Engineer: The target is a HIT domain-containing protein from an Actinomycetes bacterium, possibly just one domain of it: MPSEPEDCLFCGLVADGDHVASADGFVAIRDINPLSDTHLLVLPERHVDTFKDIDAFPDEEAGRMLRFVAETARAVGLEDYRVLVNVGAGAGQTIFHLHWHVLGGRVDAGRVATALADVKG

The starting nanobody, numbered sequentially along its chain like the target, is: QVQLVESGGGLVQAGGSLRLSCGASGTTLSGATVGWYRQASGKQRELVASITTGGILYYADSVKGRFTISRDNAKNTVYLQMNSLKPEDTAVYYCKAQEEPGRVFINYWGQGTQVTVSS

The predicted pose of the binder on its target:
Amino acid sequence: MPSEPEDCLFCGLVADGDHVASADGFVAIRDINPLSDTHLLVLPERHVDTFKDIDAFPDEEAGRMLRFVAETARAVGLEDYRVLVNVGAGAGQTIFHLHWHVLGGRVDAGRVATALADVKG
Amino acid sequence: QVQLVESGGGLVQAGGSLRLSCGASGTTLSGATVGWYRQASGKQRELVASITTGGILYYADSVKGRFTISRDNAKNTVYLQMNSLKPEDTAVYYCKAQEEPGRVFINYWGQGTQVTVSS
Repeated sequence: MPSEPEDCLFCGLVADGDHVASADGFVAIRDINPLSDTHLLVLPERHVDTFKDIDAFPDEEAGRMLRFVAETARAVGLEDYRVLVNVGAGAGQTIFHLHWHVLGGRVDAGRVATALADVKG
Repeated sequence: QVQLVESGGGLVQAGGSLRLSCGASGTTLSGATVGWYRQASGKQRELVASITTGGILYYADSVKGRFTISRDNAKNTVYLQMNSLKPEDTAVYYCKAQEEPGRVFINYWGQGTQVTVSS
């Protein structure tokens, strides 16, 4: 049987999860293991595995995705924040549904150090 | 000079409703991200709801489903409709306006309006 969106954790959260924000094919959710005071995941509703597959998005949709990342940060009151994406398992991607991390506030240095050490090893 | 003025606070019984208004002079709220914050006695100020220039809405988990933020551009006013109020909603409520991204702007705050919810 081919893989279905219901086999993807993030596809399930897109469909049934508690969204912090949503617009035009994108959602924002909270990371359940936050690295910082505010830790959001921004992801497209449709399933694309990684940032390597960015060409699957028409230019207009890709632009809306980037704007939604920035607008989500503003909506939750972040002035300064970090945006990152892990690309591939070797860089720490564990769920293969494209998602952007938005990190604001105080960073949990212990959790960041542990995450970076694991990737290197 | 930008000024934000909150109004509509007061004393209400649990289960009741209030509508807060944030009116602005010196800026146009349609060009700003506007947020409602609250600060209960002895606690840190927290964001409860916001609306961006693009219409993205945010609600804190504690108020989702009960509070609604909206903007009336003709009146240069942002509202917070608060329904099913609980004693835990008791706080001073503040309006904050921030300009769109691309430049660093000073955040503007109102002076606050007291909401008190009795059981």

Analyst: All structures here are computed, and each outcome reflects a prediction about the interface rather than a measured affinity.

Engineer: The first replacement in the nanobody is p.Ile56Leu, in CDR2. What does the isoleucine touch, and how does leucine compare?

Analyst: Ile56 rests against Phe68 and Glu71 in a target helix. Leucine is favored by the calculation, so this design becomes the reference for comparison. It keeps those contacts and also reaches the target's Ala21 and Ala75. Branching farther from the backbone probably lets it fill this largely nonpolar patch better.

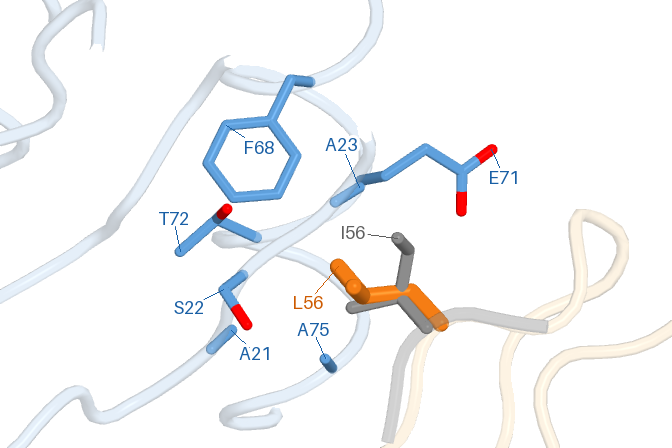
The p.Ile56Leu site near target Ala21, Phe68, Glu71 and Ala75, with the old side chain gray, the new one orange and target residues blue. The close-ups each come from a single predicted structure, whose polar contacts are dashed; the text counts only contacts that most of the models share.

Engineer: What about p.Leu56Ser at the same position?

Analyst: Leu56 covers the target's Ala21, Phe68, Glu71 and Ala75. With serine the nanobody is far less likely to bind, by the model, and has no reliable docked position. A small polar side chain presumably leaves the patch unfilled. Leucine stays.

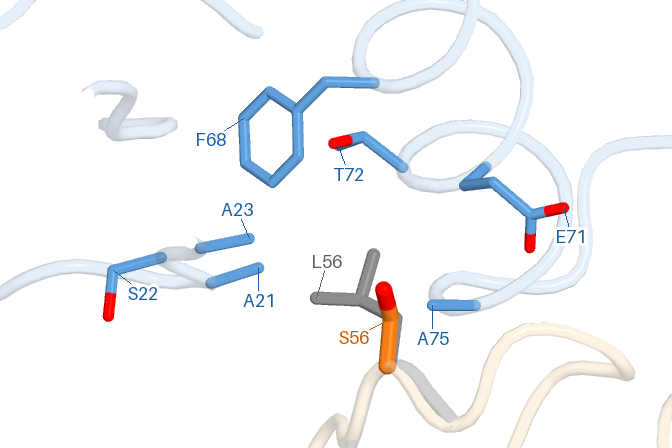
The p.Leu56Ser variant overlaid on the reference pose, near target Ala21, Phe68, Glu71 and Ala75.

Engineer: And its CDR2 neighbor, with p.Leu57Ile?

Analyst: Leu57 only grazes the target's Val20 and Ala21. The replacement is predicted to be tolerated, with no real gain, and is not kept. Isoleucine makes equally faint contact, so branching seems to matter little here.

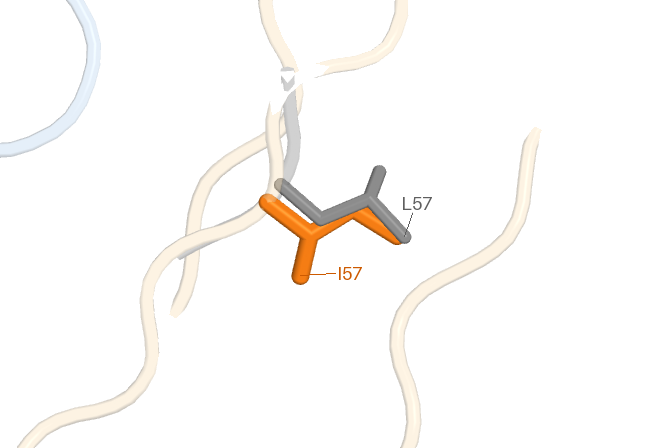
The p.Leu57Ile site, with no target residue close enough to be drawn.

Engineer: In CDR3, how does p.Gln98Asn fare?

Analyst: Gln98 hydrogen-bonds to Glu79 in a target loop. The calculation neither favors nor disfavors asparagine, and glutamine remains. The shorter amide has no consistent partner, and the nanobody's Glu100 stops resting against target Arg74. Neither contact appears essential.

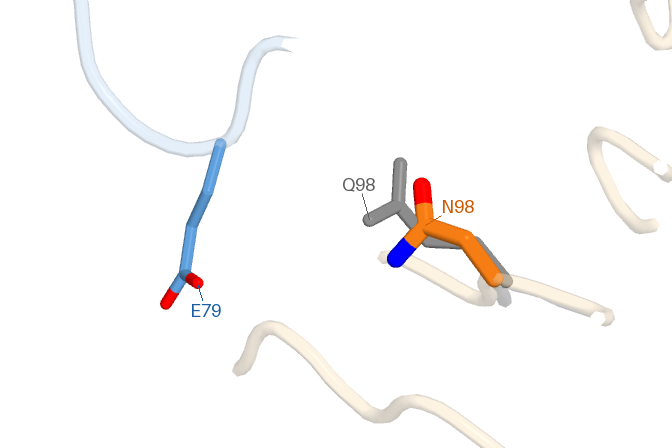
The p.Gln98Asn site beside target Glu79.

Engineer: This round combines p.Thr53Lys/p.Phe105Tyr. What happens?

Analyst: Thr53 in CDR2 brushes the target's Glu71, while Phe105 in CDR3 lies against its Glu79. The pair is predicted to be advantageous, and both enter the reference. Lys53 still only brushes Glu71, but the nanobody's Thr52 now leans on that residue. Tyr105 keeps the ring contact and adds a hydrogen bond to the Glu79 backbone. Either replacement could be responsible, and this round cannot separate them.

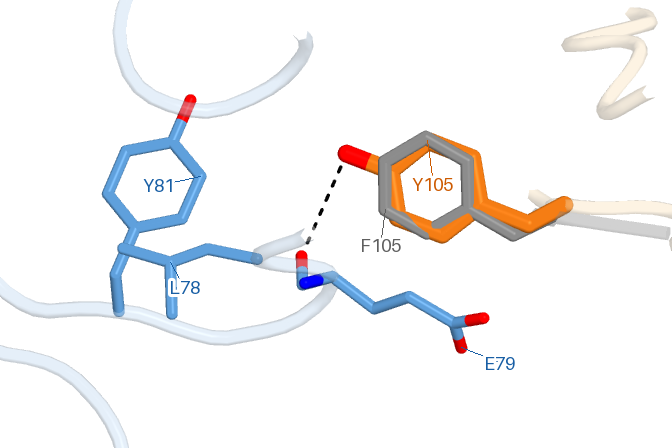
The p.Phe105Tyr site near target Leu78, Glu79 and Tyr81.

Engineer: What does p.Gly102Arg do in CDR3?

Analyst: Gly102 has no lasting contact with the target. The variant is about as likely to bind, by the model, and is set aside. Arginine finds no partner either, so it probably points into solvent.

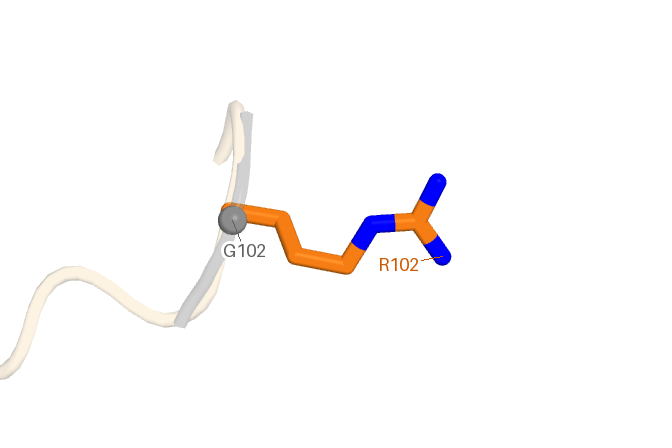
The p.Gly102Arg site, with no target residue near enough to show.

Engineer: How about p.Tyr105Glu?

Analyst: Tyr105 lies along the target's Glu79 and bonds to its backbone. Glutamate is disfavored by the calculation, so tyrosine stays. The new side chain hardly reaches Glu79. The nanobody's Lys96 gains a salt bridge to that residue, but Gln98 loses its bond there and Thr52 stops leaning on target Glu71. Trading a ring for a negative charge beside an acidic loop is the likely cost.

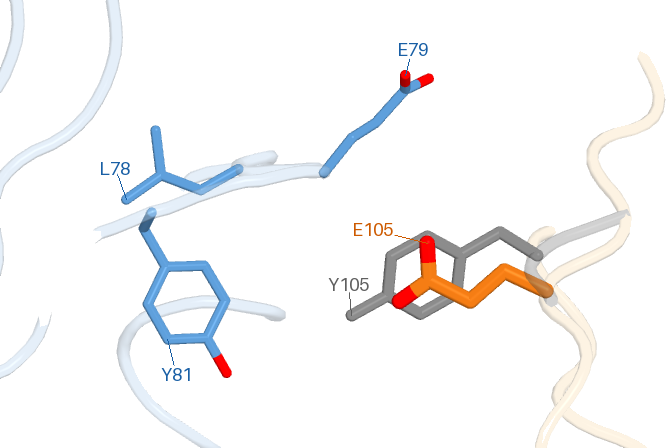
The p.Tyr105Glu site near target Leu78, Glu79 and Tyr81.

Engineer: In CDR1, what comes of p.Thr33Asp?

Analyst: Thr33 makes only glancing contact with the target's Arg74 in the reference. Aspartate is predicted to be tolerated, without benefit, and is not adopted. It presses against Arg74 and forms a salt bridge, but the nanobody's Glu100 loses its own bridge, and both Glu100 and Thr52 stop resting on the arginine. The target seems simply to exchange one acidic partner for another.

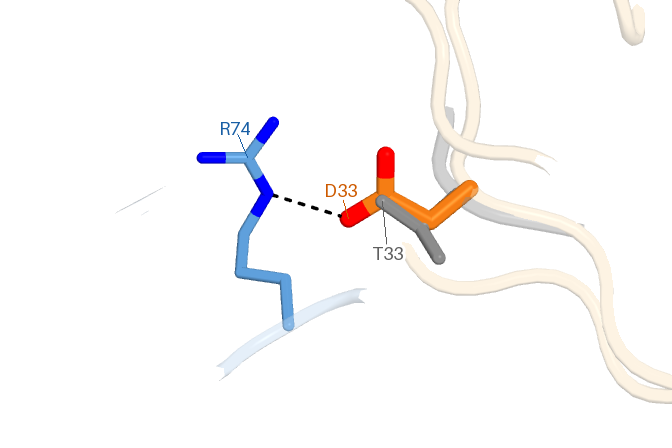
The p.Thr33Asp site beside target Arg74.

Engineer: Back in CDR3, what about p.Val104Gly?

Analyst: Val104 makes no persistent contact with the target. Glycine is strongly favored by the calculation and joins the reference. It has no steady contact either, but other nanobody residues shift. Thr33 and Lys53 settle against target Arg74, Tyr105 moves its hydrogen bond from the backbone of target Glu79 to the side chain, and Gln98 gives up its bond to Glu79. Glycine's backbone freedom may let the loop seat better, though the contacts alone do not explain so large a gain.

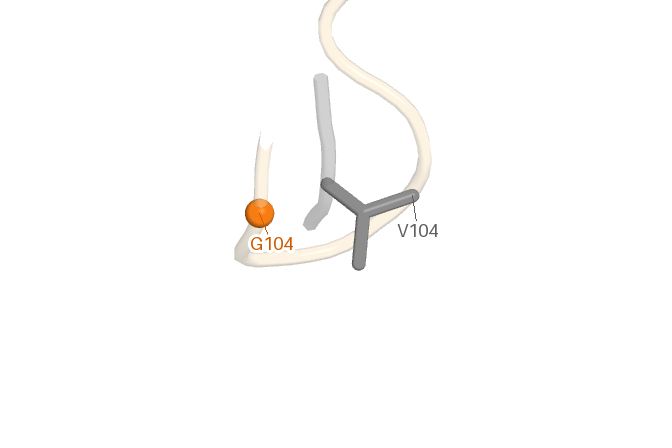
The p.Val104Gly site, with no target residue within drawing range.

Engineer: How does CDR2 respond to p.Gly54Asp?

Analyst: Gly54 hydrogen-bonds through its backbone to the target's Glu71. Aspartate is predicted to be highly damaging, and glycine is retained. The new carboxylate sits against Glu71, and the nanobody's Lys53 loses its contact with target Arg74. Repulsion between the neighboring acids is the probable cause.

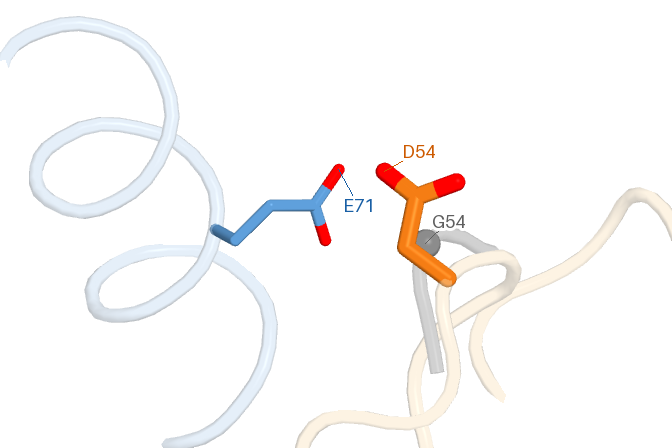
The p.Gly54Asp site beside target Glu71.

Engineer: What does the model make of p.Leu56Lys?

Analyst: Leu56 still occupies the patch formed by target Ala21, Phe68, Glu71 and Ala75. Lysine makes the nanobody much less likely to bind, by the model, and no dependable complex emerges, so it is dropped. Although Glu71 is acidic, the rest of the patch is nonpolar, and burying a charge there is probably costly.

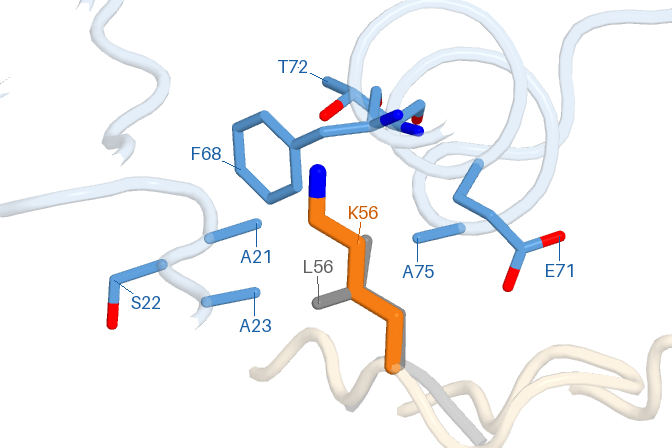
The p.Leu56Lys variant placed on the reference pose, near target Ala21, Phe68, Glu71 and Ala75.

Engineer: And p.Tyr58Arg, also in CDR2?

Analyst: Tyr58 lies across the target's Val20, Ala75 and Val76 and hydrogen-bonds to its Arg30. The calculation heavily disfavors arginine and cannot place the nanobody with confidence. Arginine likely covers those nonpolar residues poorly while bringing positive charge toward Arg30. Tyrosine stays.

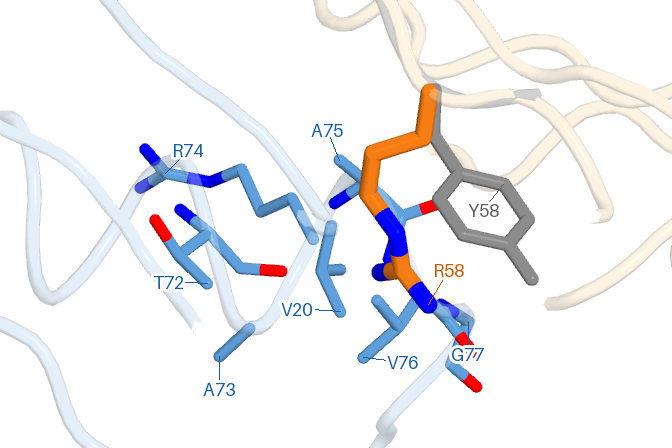
The p.Tyr58Arg variant superimposed on the reference pose, near target Val20, Arg74, Ala75 and Val76.

Engineer: What happens with p.Leu56Phe?

Analyst: Leucine's partners on the target remain Ala21, Phe68, Glu71 and Ala75. Phenylalanine is predicted to be very damaging and is not kept. It touches the same residues, but the nanobody's Gly54 loses its backbone bond to Glu71, and Lys53 comes away from target Arg74. The bulkier ring may push CDR2 out of position. Alongside isoleucine, serine and lysine, this suggests that shape matters here as well as hydrophobicity.

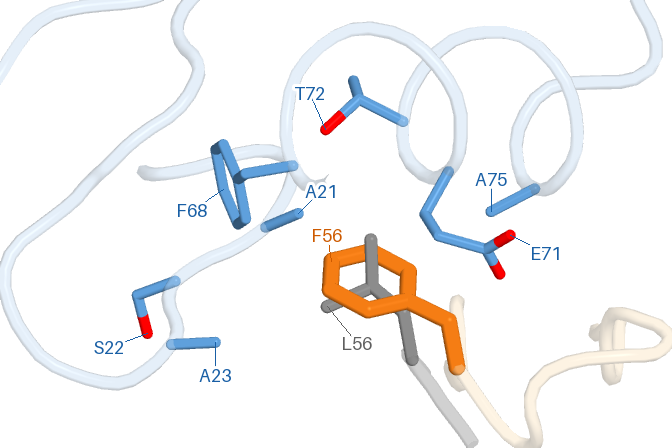
The p.Leu56Phe site near target Ala21, Phe68, Glu71 and Ala75.

Engineer: How does p.Thr52Asn turn out in that loop?

Analyst: Thr52 hydrogen-bonds to the target's Glu71 and nestles against Glu71, Arg74 and Ala75. With asparagine, binding is far less likely, by the model, and the docking becomes uncertain. Threonine stays. Its compact pairing of hydroxyl and methyl probably fits the helix surface in a way that a longer amide cannot.

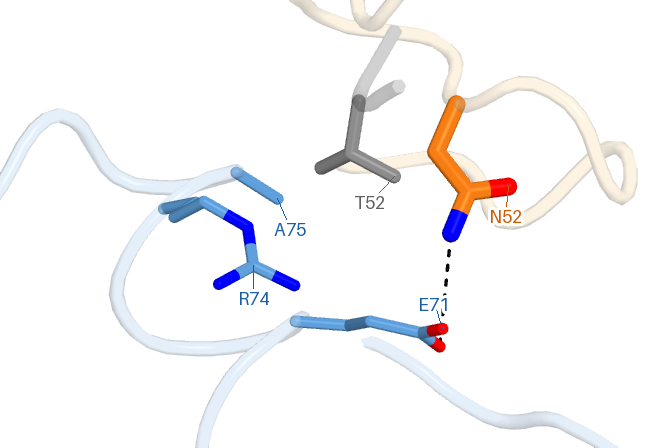
The p.Thr52Asn variant set onto the reference pose, near target Glu71, Arg74 and Ala75.

Engineer: This round joins p.Lys53Ser/p.Tyr105Phe. What is the result?

Analyst: Lys53 rests against the target's Arg74 despite their like charges. Tyr105 lies on target Glu79 and Asp80 and hydrogen-bonds to Glu79. The combination is strongly disfavored by the calculation, so the reference stands. Neither new residue holds a steady contact. The nanobody's Thr52 leaves Arg74 and Tyr58 loses its bond to target Arg30, although Lys96 gains a salt bridge to Glu79. The interface appears to loosen broadly, but this round alone cannot assign the loss to either replacement.

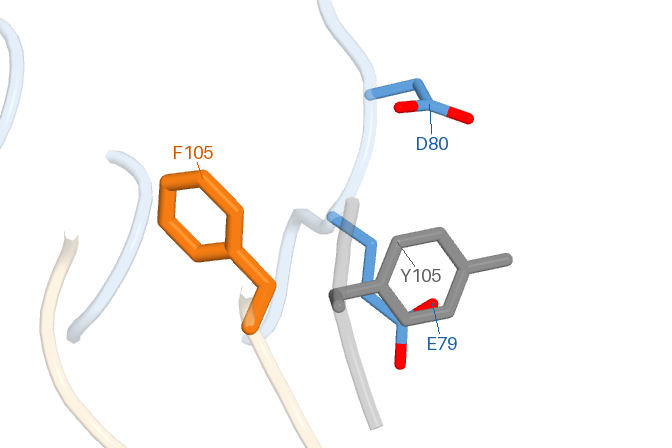
The p.Tyr105Phe site in the paired variant, beside target Glu79 and Asp80.

Engineer: What about p.Asn107Asp in CDR3?

Analyst: Asn107 hydrogen-bonds to the target's Glu79. The model predicts aspartate to be severely damaging, and asparagine remains. A hydrogen-bond donor gives way to a negative charge that probably repels Glu79. More distant contacts go too: the nanobody's Lys53, Tyr58 and Lys64 lose their respective links to target Arg74, Arg30 and the His19 backbone.

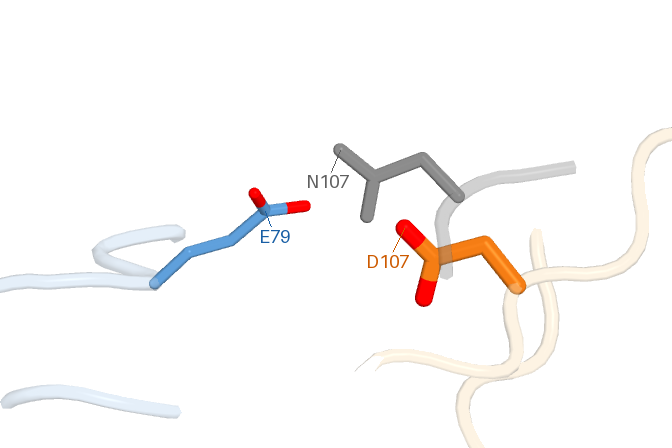
The p.Asn107Asp site beside target Glu79.

Engineer: How does CDR2 take p.Ser50Tyr/p.Tyr58Asn?

Analyst: Ser50 hydrogen-bonds to the backbone of target Ala75, while Tyr58 covers target Val20, Ala75 and Val76 and bonds to Arg30. The calculation disfavors the pair by a wide margin and finds no trustworthy binding position. Neither is kept. Tyrosine may be too large for position 50, and asparagine too small and polar for position 58, but their effects cannot be separated.

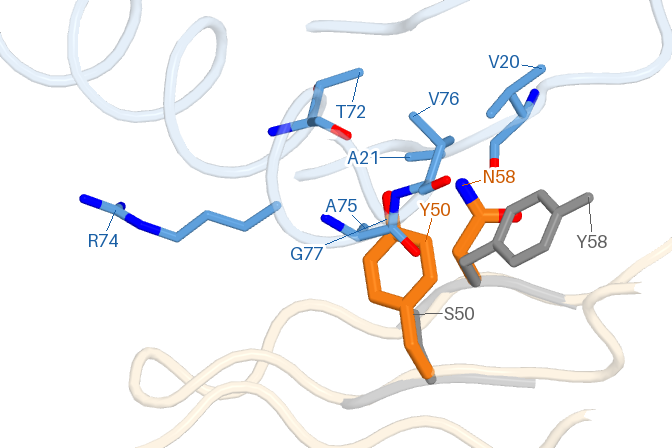
The p.Ser50Tyr/p.Tyr58Asn variant overlaid on the reference pose, near target Val20, Ala75 and Val76.

Engineer: And p.Tyr105Phe on its own?

Analyst: Tyr105 has its ring against target Glu79 and Asp80, with a hydrogen bond to Glu79. Phenylalanine is predicted to be tolerated, with little change, so the reference keeps tyrosine. The ring contacts survive without the bond, suggesting that the hydroxyl is dispensable. The large loss with p.Lys53Ser/p.Tyr105Phe therefore probably involves giving up Lys53, alone or in combination.

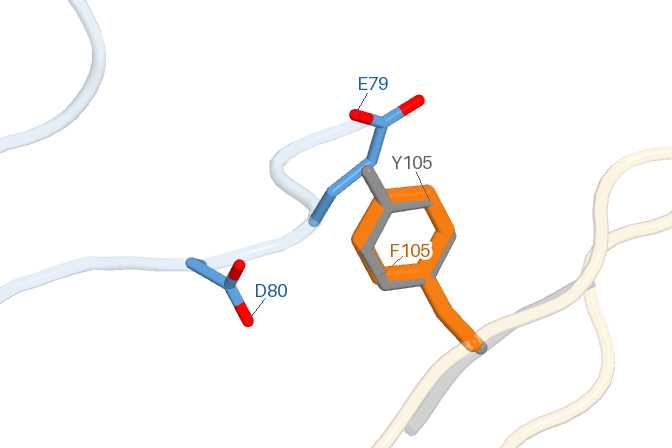
The p.Tyr105Phe site beside target Glu79 and Asp80.

Engineer: What does p.Gly54Asn give?

Analyst: Gly54 offers its backbone hydrogen bond to the target's Glu71. Asparagine leaves the nanobody about equally likely to bind, by the model, and is not carried forward. It rests against Glu71 and hydrogen-bonds to it. Since a side chain of this size fits, the earlier penalty for aspartate most plausibly comes from charge.

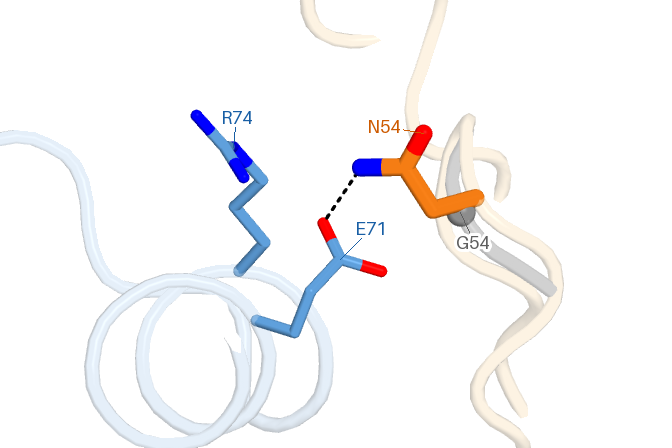
The p.Gly54Asn site near target Glu71 and Arg74.

Engineer: Which design comes out best overall?

Analyst: It is the one carrying p.Thr53Lys/p.Ile56Leu/p.Val104Gly/p.Phe105Tyr. The calculation strongly favors it over the starting nanobody and predicts its interface with confidence.

Its sequence is: QVQLVESGGGLVQAGGSLRLSCGASGTTLSGATVGWYRQASGKQRELVASITKGGLLYYADSVKGRFTISRDNAKNTVYLQMNSLKPEDTAVYYCKAQEEPGRGYINYWGQGTQVTVSS

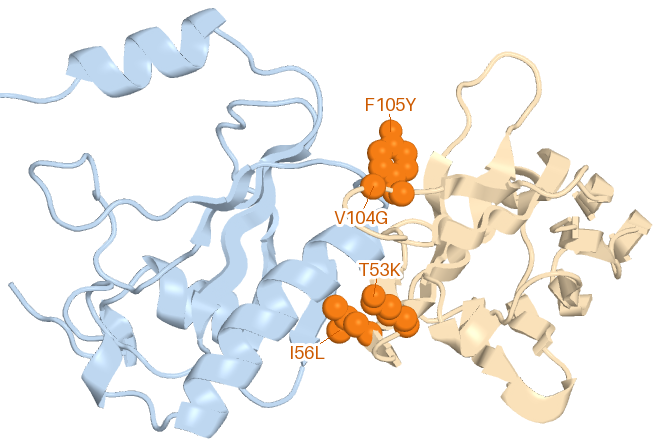
The whole final complex, with the target pale blue, the nanobody pale orange and side chains that differ from the start as orange spheres.

Engineer: So what does this target want from a binder?

Analyst: The predictions favor a closely fitted CDR2 against the target's Phe68 to Val76 helix and the adjacent Val20 and Ala21. On the nanobody, that means a medium-sized aliphatic residue at 56, preferably leucine, along with tyrosine at 58 and compact threonine at 52. Small Ser50 bonds to the helix backbone and Lys53 lies along target Arg74, though the evidence for both comes from paired replacements.

At the target's acidic Glu79 and Asp80 loop, they favor an aromatic ring at nanobody position 105, a neutral hydrogen-bond donor at 107, and glycine at 104, which seems to help indirectly. The replacements tried at 33, 57, 98 and 102 make little predicted difference.

The model argues against acids at nanobody positions 54, 105 and 107, which face target glutamates. It also disfavors positive charge at 56 or 58, a small polar residue or bulky ring at 56, and a longer amide at 52.